Side-chain swaps in a minibinder against a Hint domain protein

The target is a Hedgehog/Intein (Hint) domain-containing protein from Rhodobacterales.

Target sequence: MADKFKGISSGTSGPAVRHFLITPSDSVDLDPRPRLIYCAAAGTIVVRDAAGTDLSYTLERGDRLEFRGVRVMAAGTTGTWYGWI

Starting binder: MSEEEKKEALELLARAFGQPADQHQNIVNYFEAMIKGDDALVEKVVEQAAQTDDPEHREMAEILRDFVRENRGLSADEGLEKFLEYLRRRLSQ

Modelled complex:
Amino acid sequence: MADKFKGISSGTSGPAVRHFLITPSDSVDLDPRPRLIYCAAAGTIVVRDAAGTDLSYTLERGDRLEFRGVRVMAAGTTGTWYGWI
Amino acid sequence: MSEEEKKEALELLARAFGQPADQHQNIVNYFEAMIKGDDALVEKVVEQAAQTDDPEHREMAEILRDFVRENRGLSADEGLEKFLEYLRRRLSQ
């Protein structure tokens, strides 16, 4: 008898289940948007929100930005960043 | 292109971005922008790859840059098909 597992999604409220290297871009939105951005190498990250507002954050290795940004801008961004989904 | 070939193309393309292959939408969106002429994105991808300790990431990013420079204006599906063919020729040399 096959055990048919119906898909269960953690959604946006559960723990993160995937991560990916973020390539900053002034032209391409993140899809899916990460629920958290992890700093792997210190720098400044310029993050665009859903309303189109860009803010810069200066973070250290290991810091986490718990913000579902739409885009990580190439202009002004330094360091190494991973998105968690 | 078969679904199996599409999956293979996406797995190979993911290596150029340093991403897991199952992040298909990010990979496709970036690839499509590059093929449509976003040269700044191409250079950022290569720059990012050059800063890693992963020689496959670096090699694949450079191959992707070469491919994009030679193949402009394709649809995402056409691009994936031609990229898989390009890689097979390039890596068999």

Every structure, gain, loss and tie below was computed rather than measured.

1. The first mutant swapped binder Asn26 to Gln. On helix 2, Asn26 had packed on target Asp31 and hydrogen-bonded to its backbone. Predicted target engagement improved over the starting design, and this mutant became the baseline, the best design so far. Gln26 kept the hydrogen bonds and added target Leu30 and the Asp29 backbone, probably through its longer reach.

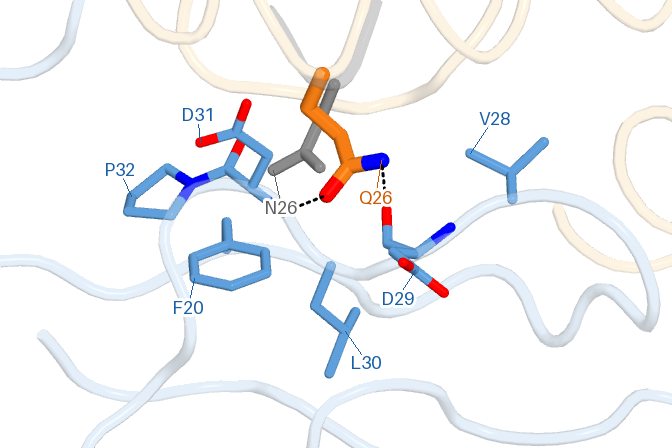
Asn26 to Gln near target Asp29, Leu30 and Asp31, with the old side chain gray, the new one orange and target residues blue. Dashes in these pictures mark polar contacts in a single prediction; some don't hold up in repeat predictions, and the text doesn't count them.

2. The binder was changed by Leu10 to Tyr and Tyr30 to His. Leu10, on helix 1, had no steady target contact; Tyr30, on helix 2, packed on target Thr23 and Val28 and hydrogen-bonded to the Thr23 backbone. Predicted binding was impaired, and both swaps were dropped. Tyr10 gained nothing, and His30 kept only Val28, perhaps being too short to reach Thr23.

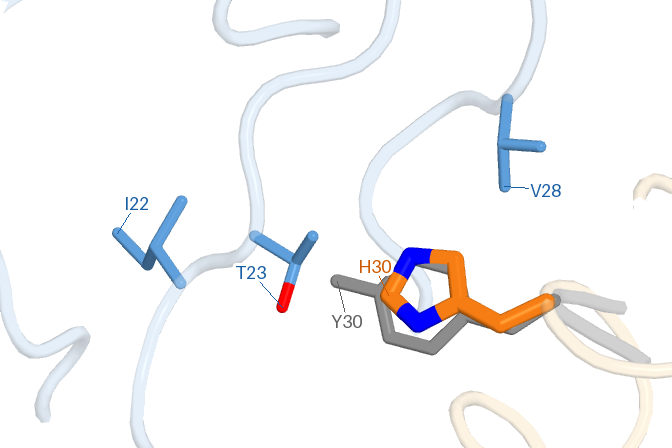
Tyr30 to His near target Thr23 and Val28.

3. Binder Lys44, which packed from helix 3 on target Thr23 and Pro24, became Arg. The swap was a predicted improvement and joined the baseline. Arg44 kept the packing and hydrogen-bonded to the target Ala74 backbone, likely because its guanidinium group reaches farther and offers more donors.

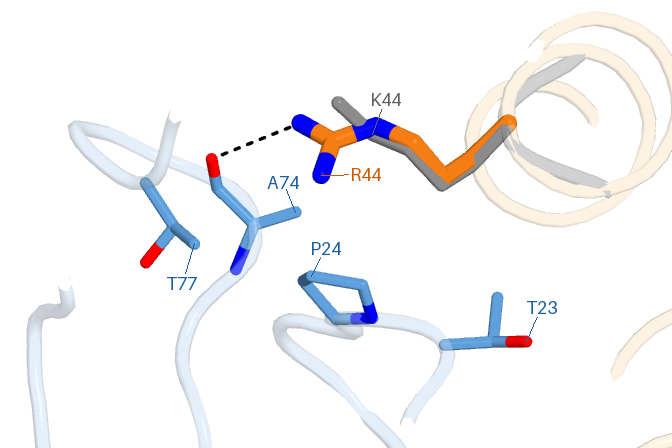
Lys44 to Arg near target Thr23, Pro24 and Ala74.

4. Binder His57, on helix 4 and only grazing target Leu21, became Gln. With this swap introduced, predicted affinity fell, so His57 stayed. Gln57 grazed the same residue, leaving the loss unexplained by contacts.

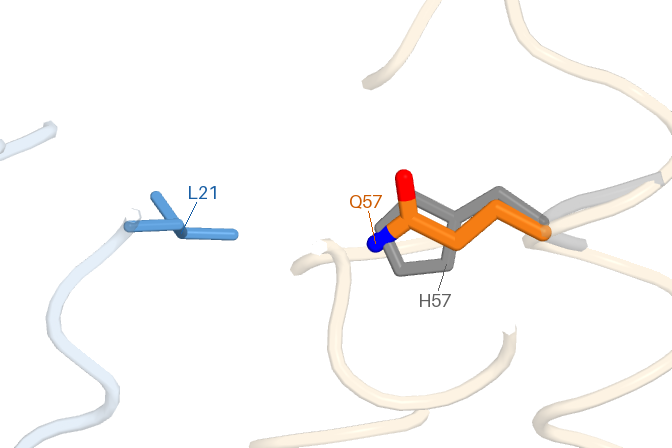
His57 to Gln near target Leu21.

5. This mutant combined Gln25 to Lys and Gln26 to Leu on binder helix 2. Both glutamines had packed on target Asp31, and Gln26 also touched Leu30 and bonded to the Asp29 and Asp31 backbone. Modelled binding came out about equal to the baseline, and neither swap was kept. Lys25 still packed on Asp31, while Leu26 traded its contacts for target Phe20. Hydrophobic packing may have offset the lost hydrogen bonds.

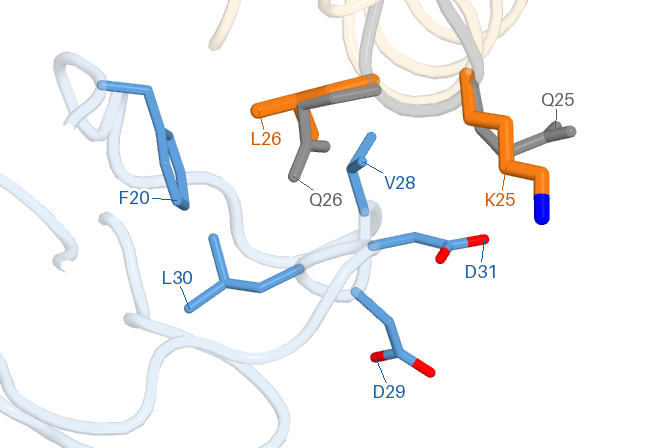
Gln26 to Leu and Gln25 to Lys near target Phe20, Asp29 and Asp31.

6. Two binder loop residues changed, Gln19 to Val and Thr52 to Met. Gln19 had hydrogen-bonded to the target Leu21 backbone; Thr52 had no steady contact. Predicted engagement improved, and both swaps entered the baseline. Val19 packed on target Phe20 and Leu21, and Met52 on Leu21. Covering this hydrophobic stretch of strand plausibly helped, though neither swap was tested alone.

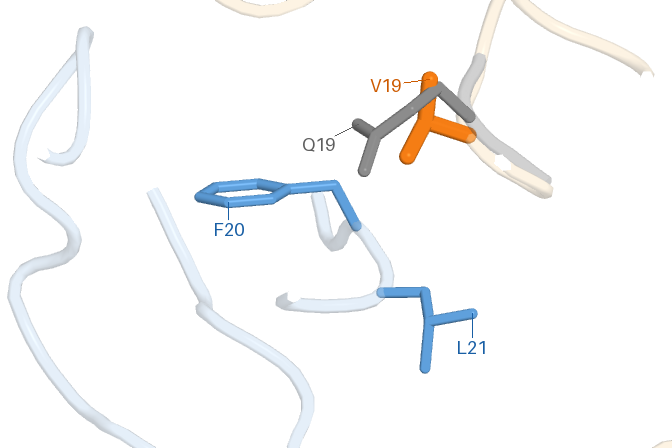
Gln19 to Val near target Phe20 and Leu21.

7. The binder was changed by Asp38 to Glu, in a loop where Asp38 had hydrogen-bonded to target Ser27. The predicted result was weaker binding, and Asp38 stayed. Glu38 only brushed target Ser25, Asp26 and Ser27, and binder Gln48 lost its Ile22 backbone bond and Thr23 packing. The longer side chain apparently did not fit the original geometry.

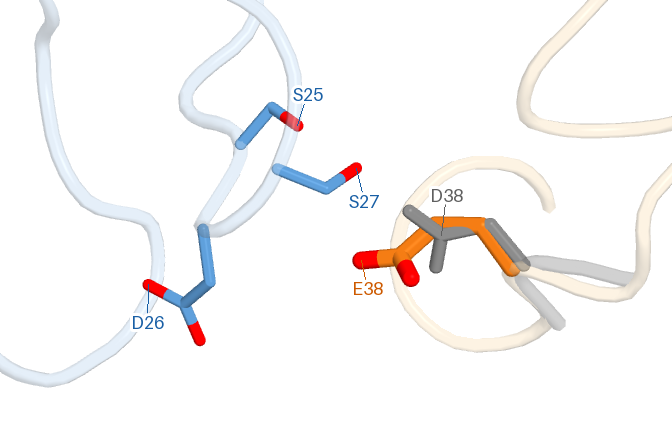
Asp38 to Glu near target Ser25, Asp26 and Ser27.

8. Binder Val19, packed on target Phe20 and Leu21, became Thr, and Tyr30, set against target Thr23 and Val28, became Phe. The pair was a predicted setback and was discarded. The more polar Thr19 made only faint contact. Phe30 kept its packing and added target Ser25, but lacked the hydroxyl to bond to the Thr23 backbone. Either loss could be responsible, and nearby contacts shifted too.

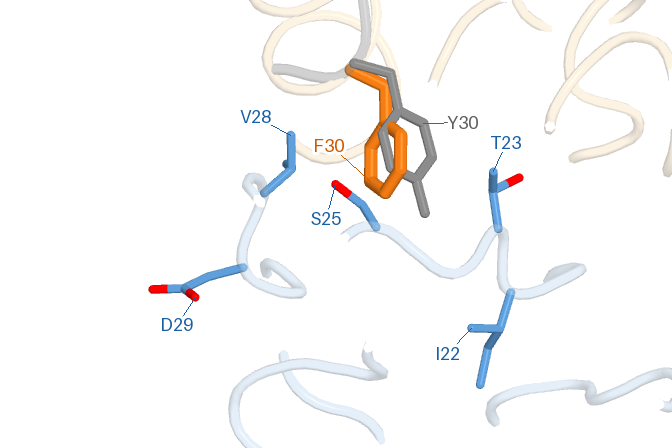
Tyr30 to Phe near target Thr23, Ser25 and Val28.

9. This mutant carried Gly18 to Phe and Gln25 to Arg. In the binder, loop residue Gly18 had skimmed target Leu21, and Gln25 had packed on target Asp31. With both introduced, computed affinity fell, and the baseline stood. Phe18 packed on Leu21 and Arg25 formed a salt bridge with Asp31, but binder Val19 lost Leu21. The contacts do not readily explain the decline; replacing glycine may have strained the loop.

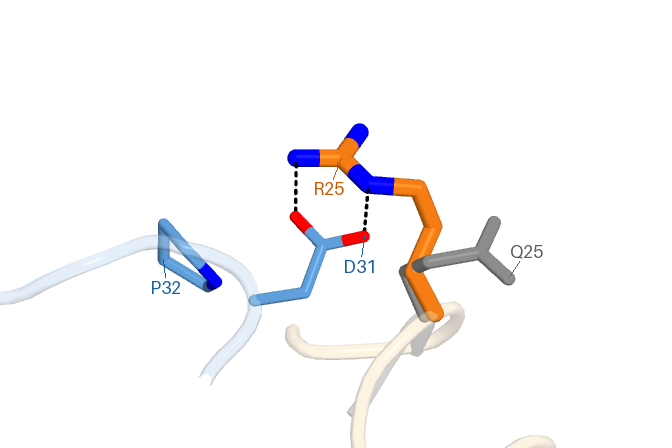
Gln25 to Arg near target Asp31 and Pro32, with the old binder laid onto the new pose.

10. Binder Pro20 became Asp and Gln23 became Val; both loop residues had packed on target Phe20. Predicted binding came out about level with the baseline, which was retained. Asp20 merely brushed target Arg18, Val23 packed on Phe20 and Pro32, and binder Asp22 gained packing on Arg18. Those gains may have balanced the loss of the proline contact.

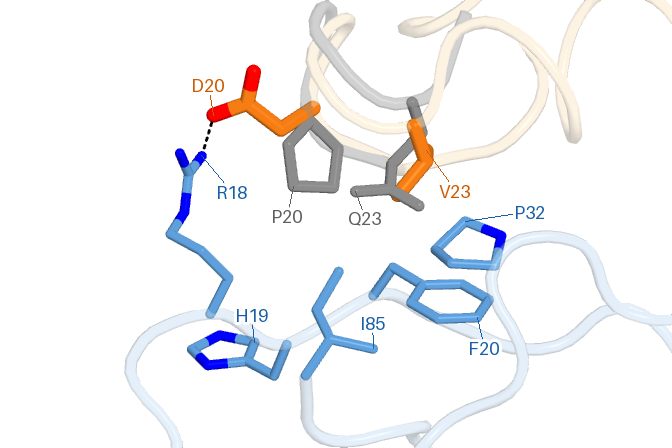
Gln23 to Val and Pro20 to Asp near target Arg18, Phe20 and Pro32.

11. The swaps were Gly18 to Asp and Leu41 to Lys. Binder Gly18 had lightly touched target Leu21, and Leu41, on helix 3, had lightly touched target Thr23, Pro24, Ser25 and Val28. Predicted engagement was greatly reduced, and both were dropped. No reliable bound arrangement emerged. Each swap put a charge beside nonpolar groups, a possible cause.

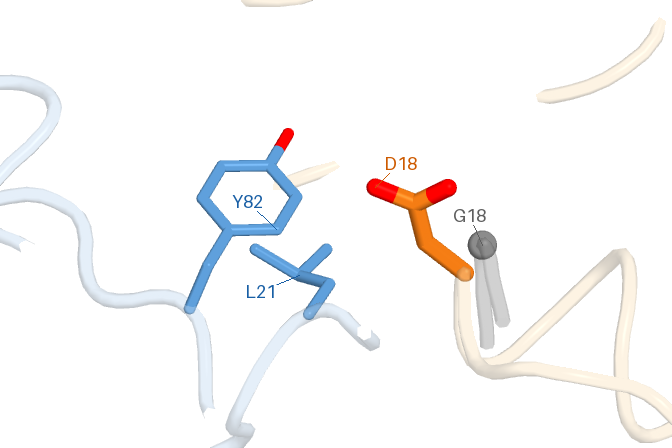
Gly18 to Asp near target Leu21 and Tyr82, with the mutant laid onto the earlier pose.

12. The binder was changed by Asn29 to Tyr and Leu41 to Ser. Asn29, on helix 2, had grazed target Val28 and Asp31, and Leu41 the loop from Thr23 to Val28. Severe impairment was predicted, and the baseline stood. The complex could not be modelled with confidence. Both mutants lacking Leu41 fared this way, suggesting that its hydrophobic bulk matters, although each carried a second swap.

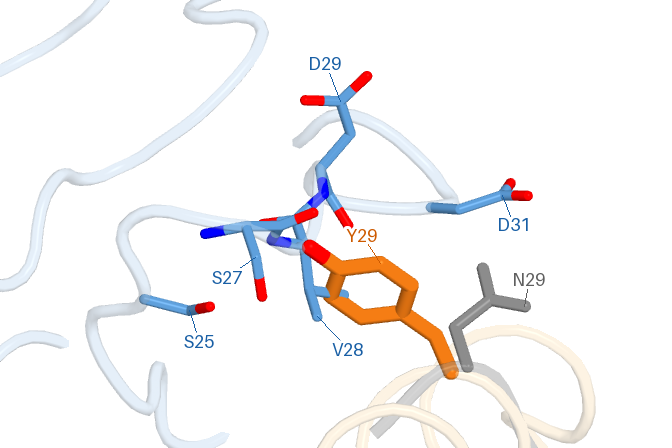
Asn29 to Tyr near target Val28 and Asp31, with the mutant laid onto the earlier pose.

13. Binder Asp38, hydrogen-bonded to target Ser27, became Arg, and Met52, packed on target Leu21, became Leu. The pair was a large predicted setback and was not kept. There was no dependable pose to inspect. A long, positive residue at 38 is the likelier culprit, since even Glu had scored lower there, but Leu52 may have contributed.

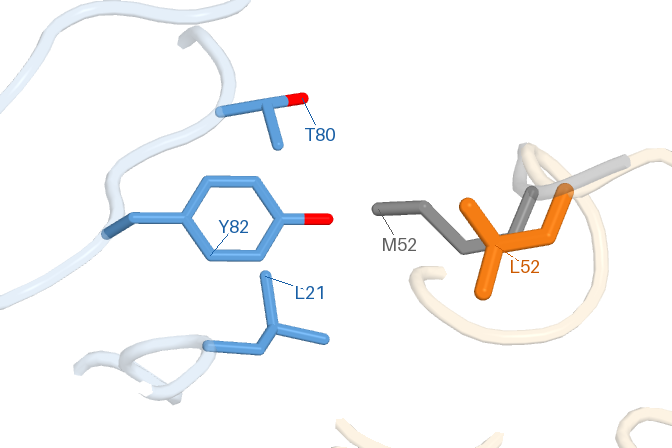
Met52 to Leu near target Leu21, Thr80 and Tyr82, with the mutant laid onto the earlier pose.

14. Binder Val19, resting on target Phe20 and Leu21, became Met. With this swap introduced, predicted affinity held steady, and Val19 remained. Met19 packed on Phe20 alone, which may suffice while binder Met52 is available to cover Leu21.

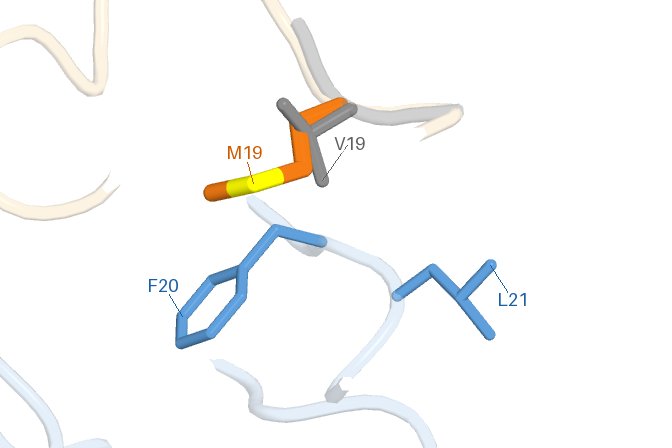
Val19 to Met near target Phe20 and Leu21.

15. Binder Pro20, packed on target Phe20, became Gly. Modelled binding came out weaker than for the baseline, so Pro20 stayed. Gly20 made no steady contact, and binder Gln48 lost its packing on target Thr23. Glycine probably loosened the loop, and unlike Asp20 it had no accompanying swap to make up the lost packing.

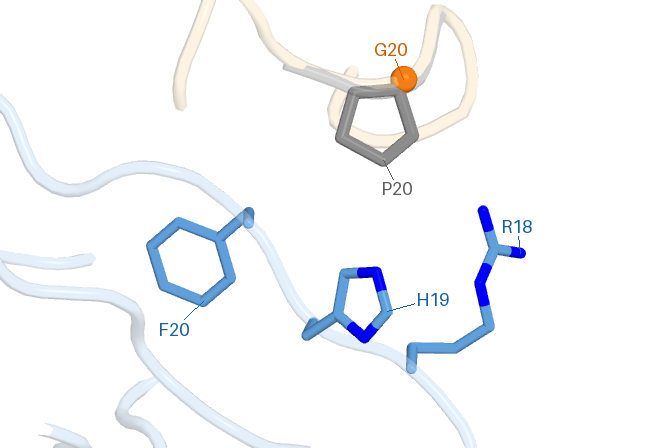
Pro20 to Gly near target Arg18, His19 and Phe20.

16. This mutant paired Pro20 to Asp with Arg44 to Leu. Binder Pro20 had packed on target Phe20; Arg44 had packed on target Thr23 and Pro24 and bonded to the Ala74 backbone. Predicted engagement dropped sharply, and both swaps were discarded. The binder found no convincing placement. Asp20 had been tolerated alongside Val23, so suspicion falls more on Leu44, whose side chain cannot donate hydrogen bonds.

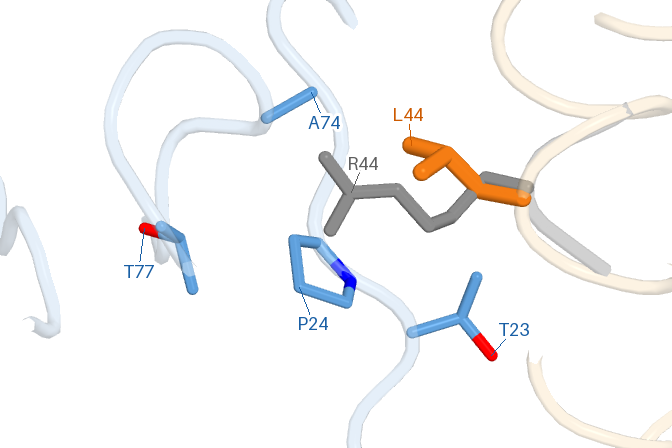
Arg44 to Leu near target Thr23, Pro24 and Ala74, with the mutant laid onto the earlier pose.

17. The binder was changed by Gln23 to Phe and Met34 to Ile. Gln23 had packed on target Phe20, while Met34, on helix 2, had no steady contact. Enhanced binding was predicted, and both swaps joined the baseline. Phe23 spread across target Arg18, Phe20, Pro32 and Ile85, though binder Gln26 lost Leu30. The ring plausibly suited this largely nonpolar patch. Ile34 made no steady contact but could have acted through the fold.

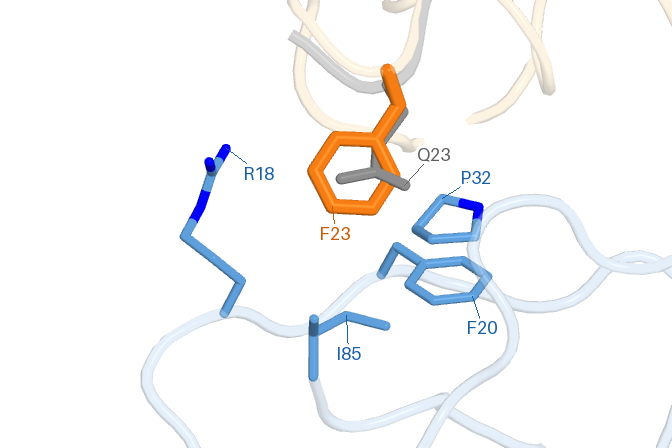
Gln23 to Phe near target Arg18, Phe20, Pro32 and Ile85.

18. Binder Phe23, lying on target Arg18, Phe20, Pro32 and Ile85, became Asn, and Lys82, on helix 5 without steady contact, became Arg. The pair was a predicted setback, leaving the baseline unchanged. Asn23 only skimmed Phe20 and Pro32, and Arg82 gained nothing. Binder Gln26 also lost its Asp31 packing, and Arg44 its Ala74 bond. A small polar residue probably left the patch poorly covered.

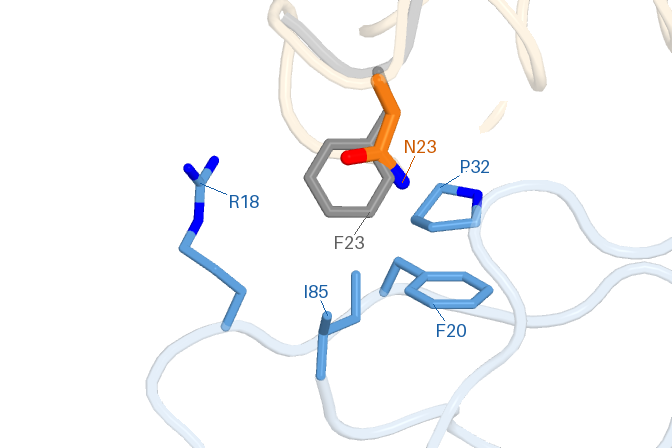
Phe23 to Asn near target Arg18, Phe20, Pro32 and Ile85.

The best design was mutant 17, which carried Gln19 to Val, Gln23 to Phe, Asn26 to Gln, Met34 to Ile, Lys44 to Arg and Thr52 to Met. It was predicted to bind far better than the starting design, with a confidently modelled interface.

Final binder: MSEEEKKEALELLARAFGVPADFHQQIVNYFEAIIKGDDALVERVVEQAAQMDDPEHREMAEILRDFVRENRGLSADEGLEKFLEYLRRRLSQ

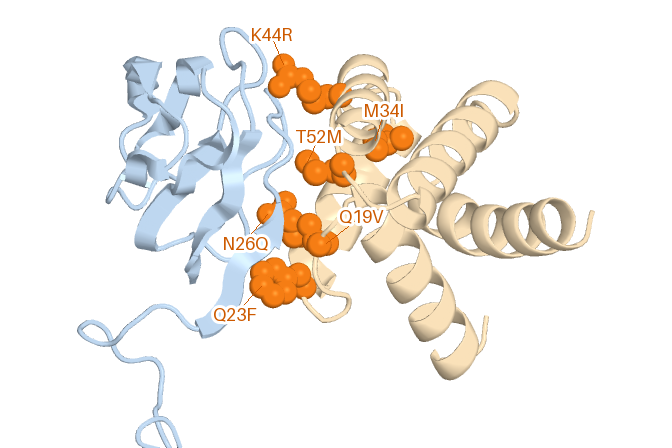
The final complex, with the target pale blue, the binder pale orange and side chains that differ from the start as orange spheres.

The predictions favor hydrophobic cover over the target's Phe20 and Leu21 strand: Val or Met at binder position 19, Pro at 20, Met at 52, and Phe at 23 extending to target Pro32 and Ile85. Along the target's loops, they favor hydrogen-bonding side chains of suitable length. Binder Gln26 reached the Asp29 and Asp31 backbone, Tyr30 the Thr23 backbone, Asp38 the Ser27 residue, and Arg44 the Ala74 and, in the final model, Thr77 backbone. Binder Asp22, salt-bridged to target Arg18, and Gln48, bonded to Ile22 and Thr23, also held the interface but were never swapped.

The predictions argue against Gly at binder position 20, a longer residue at 38, and Gln at 57. Less certainly, because these swaps came in pairs, they disfavor replacing Gly18, Tyr30, Leu41 or Arg44, and placing small polar residues at 19 or 23.